# Designing a minibinder for an IclR family regulator

A proline, flanked by glycine and leucine in a loop, marks this site on an IclR family transcriptional regulator from the Burkholderia cepacia complex. The binder is a helical protein of 79 residues.

Target sequence: MSPTRDAEAEIVALAAATDMSVAAATLGPLGPTVIRLEESARPQHVSLQVGTVMSLVNTAIGRIFAAGMSDDVLAGLLADEPVRLAGGATQVDDAFRARLATIRTDELDFAFDAPVPGIGTIAAPVFDHTGSIRLVIAIIGSSRGFPRGPDSALAHTLLAATRRLSWRFGWIGE

Starting binder: MSRRREEESRLRSRFIREMVEFIERVYEAVARGATPEDLEKIIDEFKEFLESSPLNPPVEKYVRLFRLFVEDKYRRAQQ

This is the structural model for those sequences.
């Protein structure tokens, strides 16, 4: 059974249900890497494509992966990533670590207007049978009017999809 | 318009797709109980892919990062 094929059906359904773009990423040798993208019918100015490597620090997708990494993998990847954030952060700091702790609890992260102005993102992990993050699914749209907060209908829709995928990948808890 | 830009874009797209295929091969191999020797063969093939690429990627850097990824997936599968 191909995890990418199973994720494709959910990605297409999410994009149709939300009228937003939906991406799936996996952790690859250069970091979090987009492996599937379903673009909405609405135009957006986002330079996102299959193969895009997402910053571990600056993107919601990247932070979800970072929250699930062992310390040695995270350190190795960050050593080769220039850690600069629009608006001031220049390295992994206490705010970043607190963000990862929140992600571990909520299983969600958001990004608004950063790193790309005008873009809103919500992302959530898909777990495999070992409890490792196999994929991250993100819904991407205009930051104006983008639903916020972990209790939004959008967040519930995304988490329902990632829970279905996790179950299909053999994840039995939680 | 620019034929050179279109060809470069196609080369980048193919490179990225092959990178994704290597990622998927690691996940599939680990799921089937691959040995360290099986995984080392995948790493060697990844190195050859990088060495043959017309994009001239930084081979040793990417192989090092790929090895970290492979070792992490192997380790997690043993738990």
């Amino acid at each position: 059974m191909s995890p990418t094929r199973d994720a494709e059906a959910e990605i297409v359904a999410l994009a149709a249900a939300t009228d937003m773009s939906v991406a799936a990423a996996t952790l690859g040798p250069l970091g979090p890497t987009v492996i599937r993208l379903e673009e909405s019918a609405r135009p957006q100015h986002v330079s996102l494509q299959v193969g895009t490597v997402m910053s571990l620090v600056n993107t919601a997708i990247g932070r979800i992966f970072a929250a699930g990494m062992s310390d040695d993998v995270l350190a190795g990847l960050l050593a080769d990533e220039p850690v600069r954030l629009a608006g001031g952060a220049t390295q992994v700091d206490d705010a970043f670590r607190a963000r990862l702790a929140t992600i571990r609890t909520d299983e969600l992260d958001f990004a608004f207007d950063a790193p790309v102005p005008g873009i809103g993102t919500i992302a959530a992990p898909v777990f495999d049978h070992t409890g490792s993050i196999r994929l991250v699914i993100a819904i991407i749209g205009s930051s104006r009017g983008f639903p916020r907060g972990p209790d939004s209908a959008l967040a519930h829709t995304l988490l329902a999809a990632t829970r279905r995928l996790s179950w299909r990948f053999g994840w039995i808890g939680e | 318009m620019s034929r050179r830009r279109e060809e470069e874009s196609r080369l980048r797209s193919r490179f990225i797709r092959e990178m994704v295929e290597f990622i998927e091969r690691v996940y599939e191999a680990v799921a089937r109980g691959a040995t360290p020797e099986d995984l080392e063969k995948i790493i060697d093939e990844f190195k050859e892919f990088l060495e043959s690429s017309p994009l001239n990627p930084p081979v040793e850097k990417y192989v090092r990062l790929f090895r970290l990824f492979v070792e992490d997936k192997y380790r997690r599968a043993q738990q």

All structures and binding outcomes here come from computation, not measurement. Each trial makes replacements in the running best, initially the starting binder, and is compared with it.

## E24Q and D72T

Q: In which direction do E24Q and D72T push predicted binding?

A: Downward. Each removes a negative charge, from binder helices 1 and 3 respectively. Neither the starting binder nor this variant has a reliable placement on the target, so contacts cannot explain the drop. Both replacements are discarded.

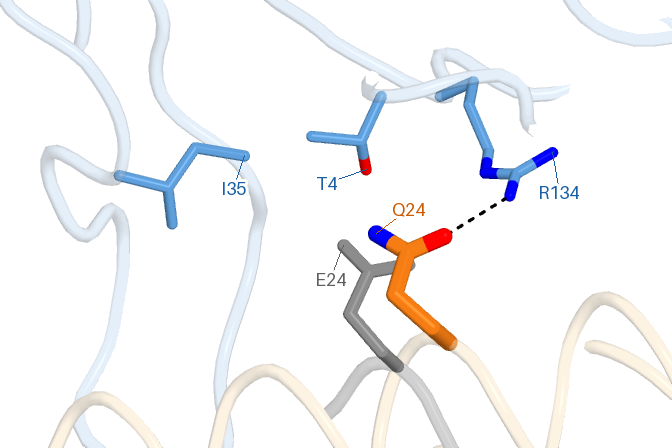
Binder replacement E24Q near target T4, I35 and R134, with the old side chain gray, the new one orange and target residues blue. Throughout, dashed lines are the polar contacts of just the one model drawn; some don't hold up in repeat predictions, and the text doesn't count them.

## Y27R and K61L

Q: True or false: Y27R with K61L makes a weaker binder.

A: True, it is predicted to be weaker. Helix 1 trades an aromatic ring for a positive charge, while helix 3 trades a positive charge for a hydrophobic group. The binding position remains uncertain, and the pair is dropped.

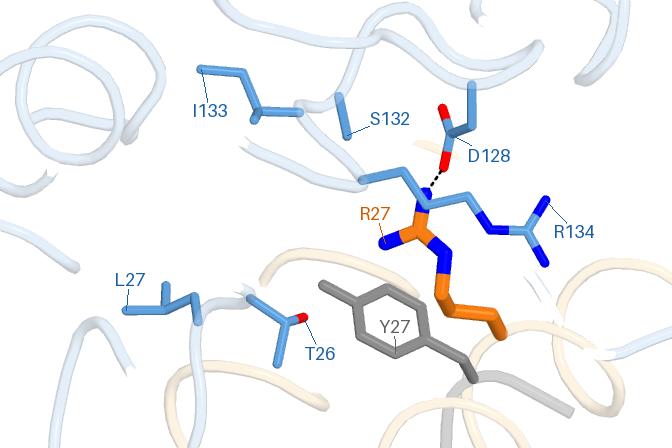
Y27R with target T26, L27, D128 and R134.

## Y62V

Q: If the Y62V variant were made, would it lose grip on the target?

A: No, its grip is expected to stay about the same. A small branched side chain replaces a large ring on helix 3, but there is still no dependable model of the complex to interpret. The binder keeps Y62.

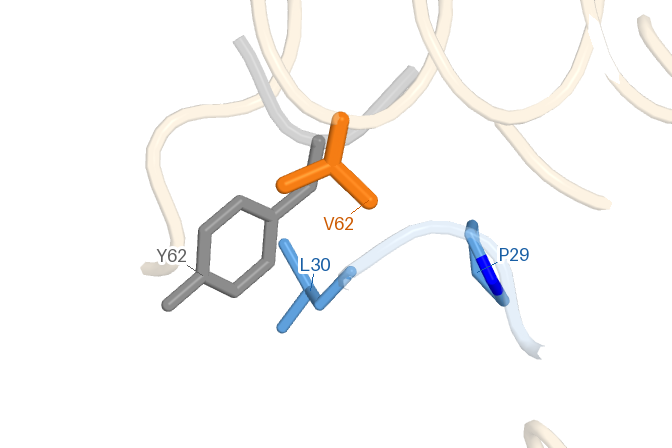
Y62V with target P29 and L30.

## V20M and L65K

Q: What do V20M and L65K do to the strength of the complex?

A: Nothing notable is predicted. Methionine lengthens a hydrophobic side chain on helix 1, and lysine adds charge to helix 3. The binder still finds no convincing seat, and neither is kept.

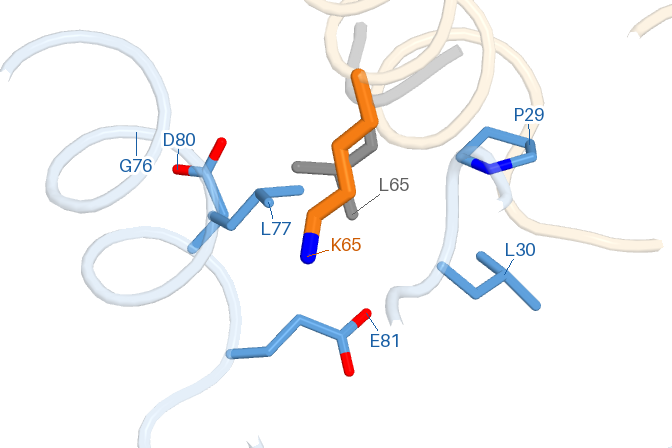
L65K with target L30, L77, D80 and E81.

## R12N and R75Q

Q: Which way do R12N and R75Q move binding?

A: Nowhere much, in the prediction. Arginines on helices 1 and 3 become neutral amides, and the docking stays unresolved. The starting binder remains the running best.

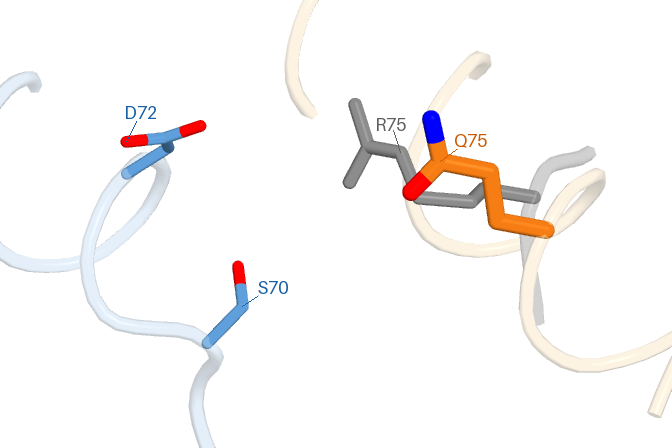
R75Q with target S70 and D72.

## Y27R and Y62F

Q: True or false: Y27R with Y62F weakens binding.

A: True, computed binding weakens. The arginine on helix 1 now accompanies the loss of a hydroxyl on helix 3. No trustworthy contacts are available to show which matters, and both are set aside.

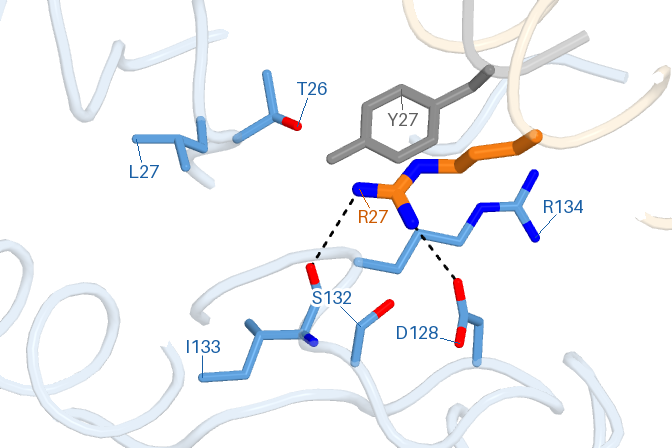
Y27R with target L27, S132, I133 and R134.

## F69I

Q: Would an F69I variant lose grip on the target?

A: No, its predicted grip tightens greatly. The binder now takes a well-defined position, with I69 on helix 3 resting against L27 on a target strand. Isoleucine stays hydrophobic but is smaller than phenylalanine, so it may fit where the ring could not. Made alone, this replacement earns the credit, and the variant becomes the running best.

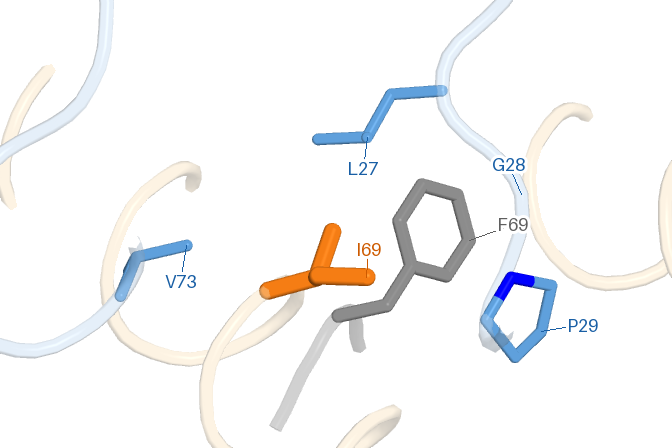
F69I with target L27, G28, P29 and V73.

## E24Q and F66N

Q: What do E24Q and F66N do to the strength of the complex?

A: They are predicted to weaken it. Binder E24 on helix 1 forms a salt bridge with target R134. Neutral Q24 still touches target P3 but exchanges that bridge for a hydrogen bond to target T26. On helix 3, N66 lies against target P29, which F66 only grazes, though a polar amide probably suits a proline ring poorly.

Binder R75 also loses its salt bridge to target D72, while binder D72 moves away from that same acid. The lost bridges may explain the decline, but the replacements cannot be judged separately. Neither is kept.

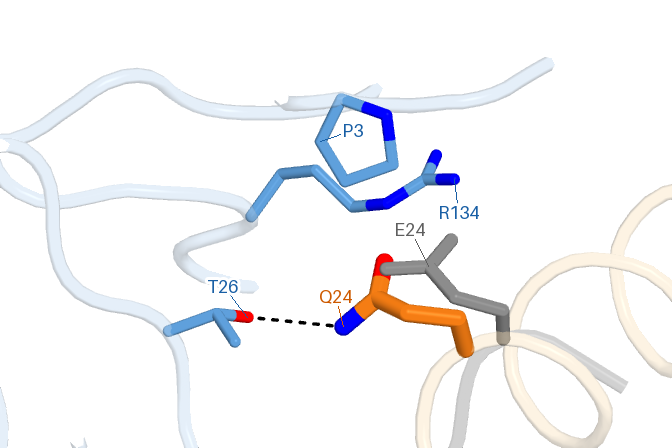
E24Q with target P3, T26 and R134.

## F15L and Y27R

Q: In which direction do F15L and Y27R push binding?

A: Upward, by prediction. Both lie on helix 1, where position 15 has no lasting contact with the target before or after. R27 leans against target R134 as the tyrosine does, but brings like charges together. Elsewhere, binder I69 gains contact with target P29, while binder K73 loses a salt bridge to target D128 and a hydrogen bond to target T130.

These contacts do not clearly explain the gain. Y27R also appears in earlier, poorer variants, so the benefit may depend on F15L or on having I69 in place. The pair is carried forward.

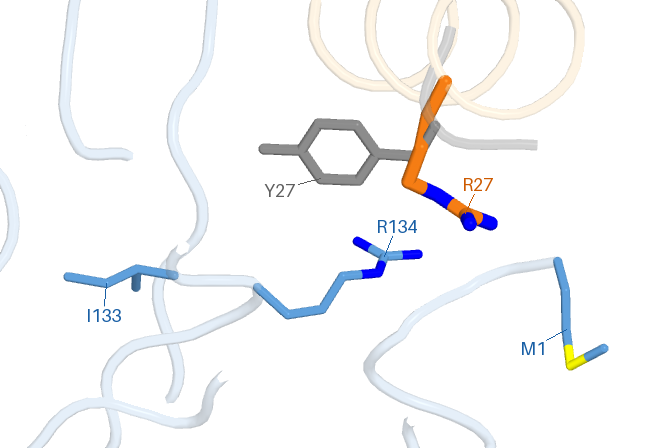
Y27R with target M1, I133 and R134.

## R12L and R75E

Q: True or false: R12L with R75E makes a weaker binder.

A: True, it is modelled as far weaker. Position 12 on helix 1 stays off the interface. On helix 3, R75 forms a salt bridge with target D72, whereas E75 finds no stable partner, and binder D72 also leaves that acid's vicinity. Reversing the charge facing an aspartate is a plausible cause, though R12L could contribute. Both are discarded.

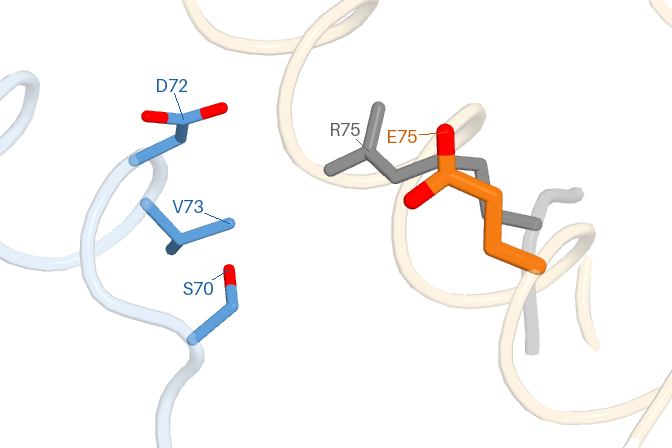
R75E with target S70, D72 and V73.

## E18Q and I23L

Q: If the variant with E18Q and I23L were made, would its grip loosen?

A: No, it is expected to tighten. On helix 1, position 18 makes no consistent target contact in either form, and L23 covers target G28 and P29 just as I23 does. Binder L68 gains contact with target D72, while binder V20 loses touch with target T26. Leucine, which branches farther from the backbone, may settle better against the loop, but E18Q could matter too. Both enter the running best.

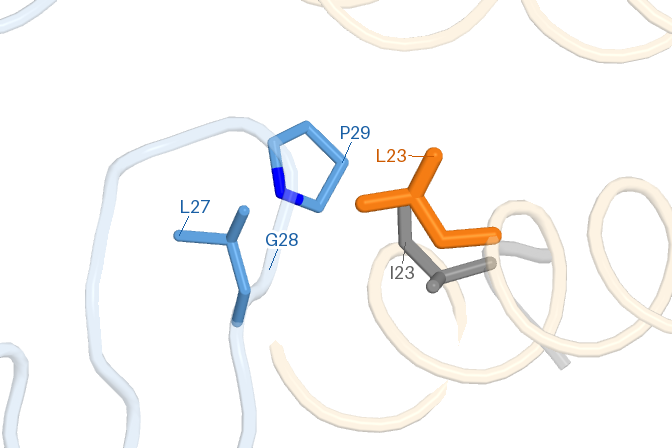
I23L with target L27, G28 and P29.

## E8Y

Q: What does E8Y do to the strength of the complex?

A: Nothing notable, as computed. Neither glutamate nor tyrosine engages the target from this early part of helix 1, which probably explains the indifference. E8 stays.

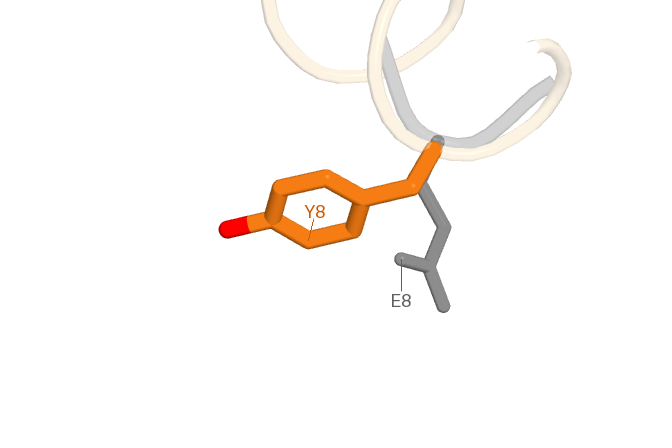
E8Y, with no target residue close enough to draw.

## R14K

Q: Which way does R14K push binding?

A: Predicted binding stays about where it is. This helix 1 position keeps its positive charge and remains away from the interface. Binder L65 picks up contact with target D80 to no evident benefit, and the running best is unchanged.

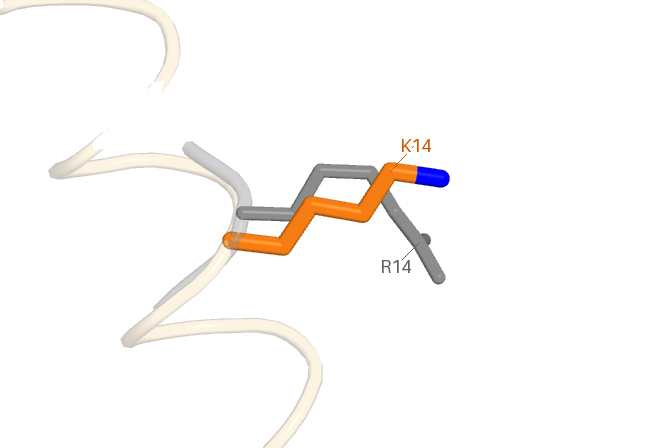
R14K, with no target residue near enough to show.

## F66G and R76K

Q: True or false: F66G with R76K weakens binding.

A: True, and the predicted loss is large. In the running best, helix 3 sets F66 against target P29, and R76 hydrogen bonds to the backbone of target G68. The variant has no reliable placement at all. Glycine removes the ring and tends to destabilize helices, while lysine has less reach and fewer hydrogen-bonding options than arginine. Either could be responsible, and both are dropped.

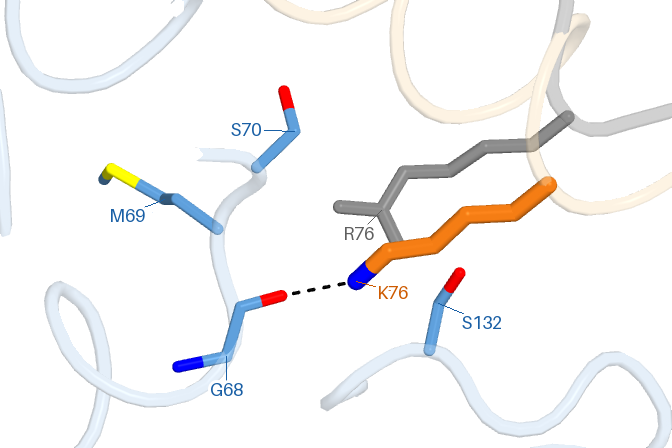
R76K with target G68, M69, S70 and S132.

## E24D and F46M

Q: Would a variant with E24D and F46M lose grip on the target?

A: Yes, its modelled grip loosens sharply. Yet D24 on helix 1 retains the salt bridge to target R134, and M46 on helix 2 meets target P29 as F46 does. The contacts leave the loss unexplained. A shorter acid might strain the bridge, or flexible methionine might cradle the proline less well than a ring. Neither is kept.

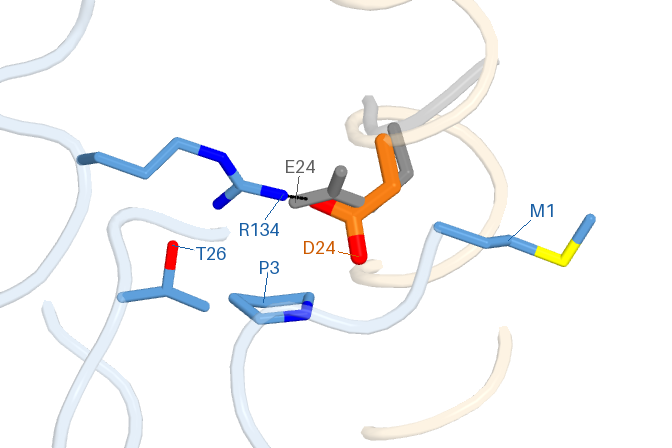
E24D with target M1, P3, T26 and R134.

## The final design

The overall best carries F69I, F15L, Y27R, E18Q and I23L. It is predicted to bind far better than the starting binder, with a confidently modelled interface.

Final binder: MSRRREEESRLRSRLIRQMVEFLERVREAVARGATPEDLEKIIDEFKEFLESSPLNPPVEKYVRLFRLIVEDKYRRAQQ

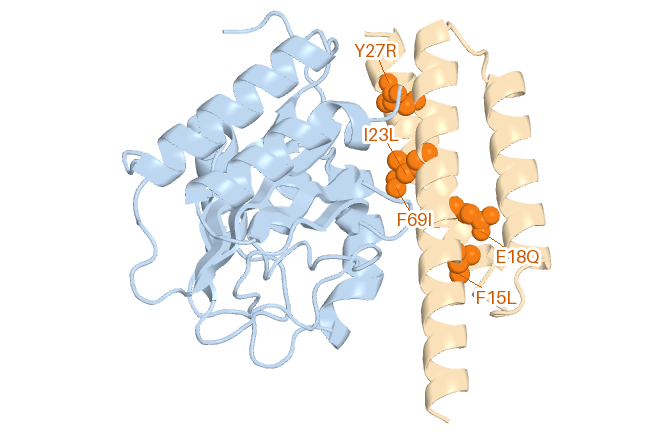
The final complex, with the target pale blue, the binder pale orange and side chains that differ from the start as orange spheres.

## What the target wants

The predictions favor a hydrophobic cradle around the target's P29 loop, built from binder M19, L23, F46, Y62, F66 and I69. The clearest preference is isoleucine over phenylalanine at binder position 69, against target L27 and P29. Binder I16 and V20 extend the nonpolar surface toward target V53 and T33, as do binder L65 and L68 toward target L77 and V73.

Around this core, the models favor long charged side chains: binder E24 for target R134, binder K61 for target D80, binder R75 for target D72, and binder R76 for the target G68 backbone. Like charges appear tolerable at binder R27 and D72, without being shown to help.

The predictions argue against an acid at binder position 75, neutralizing or shortening E24, and removing the rings at 46 or 66, although each of these warnings comes from paired replacements.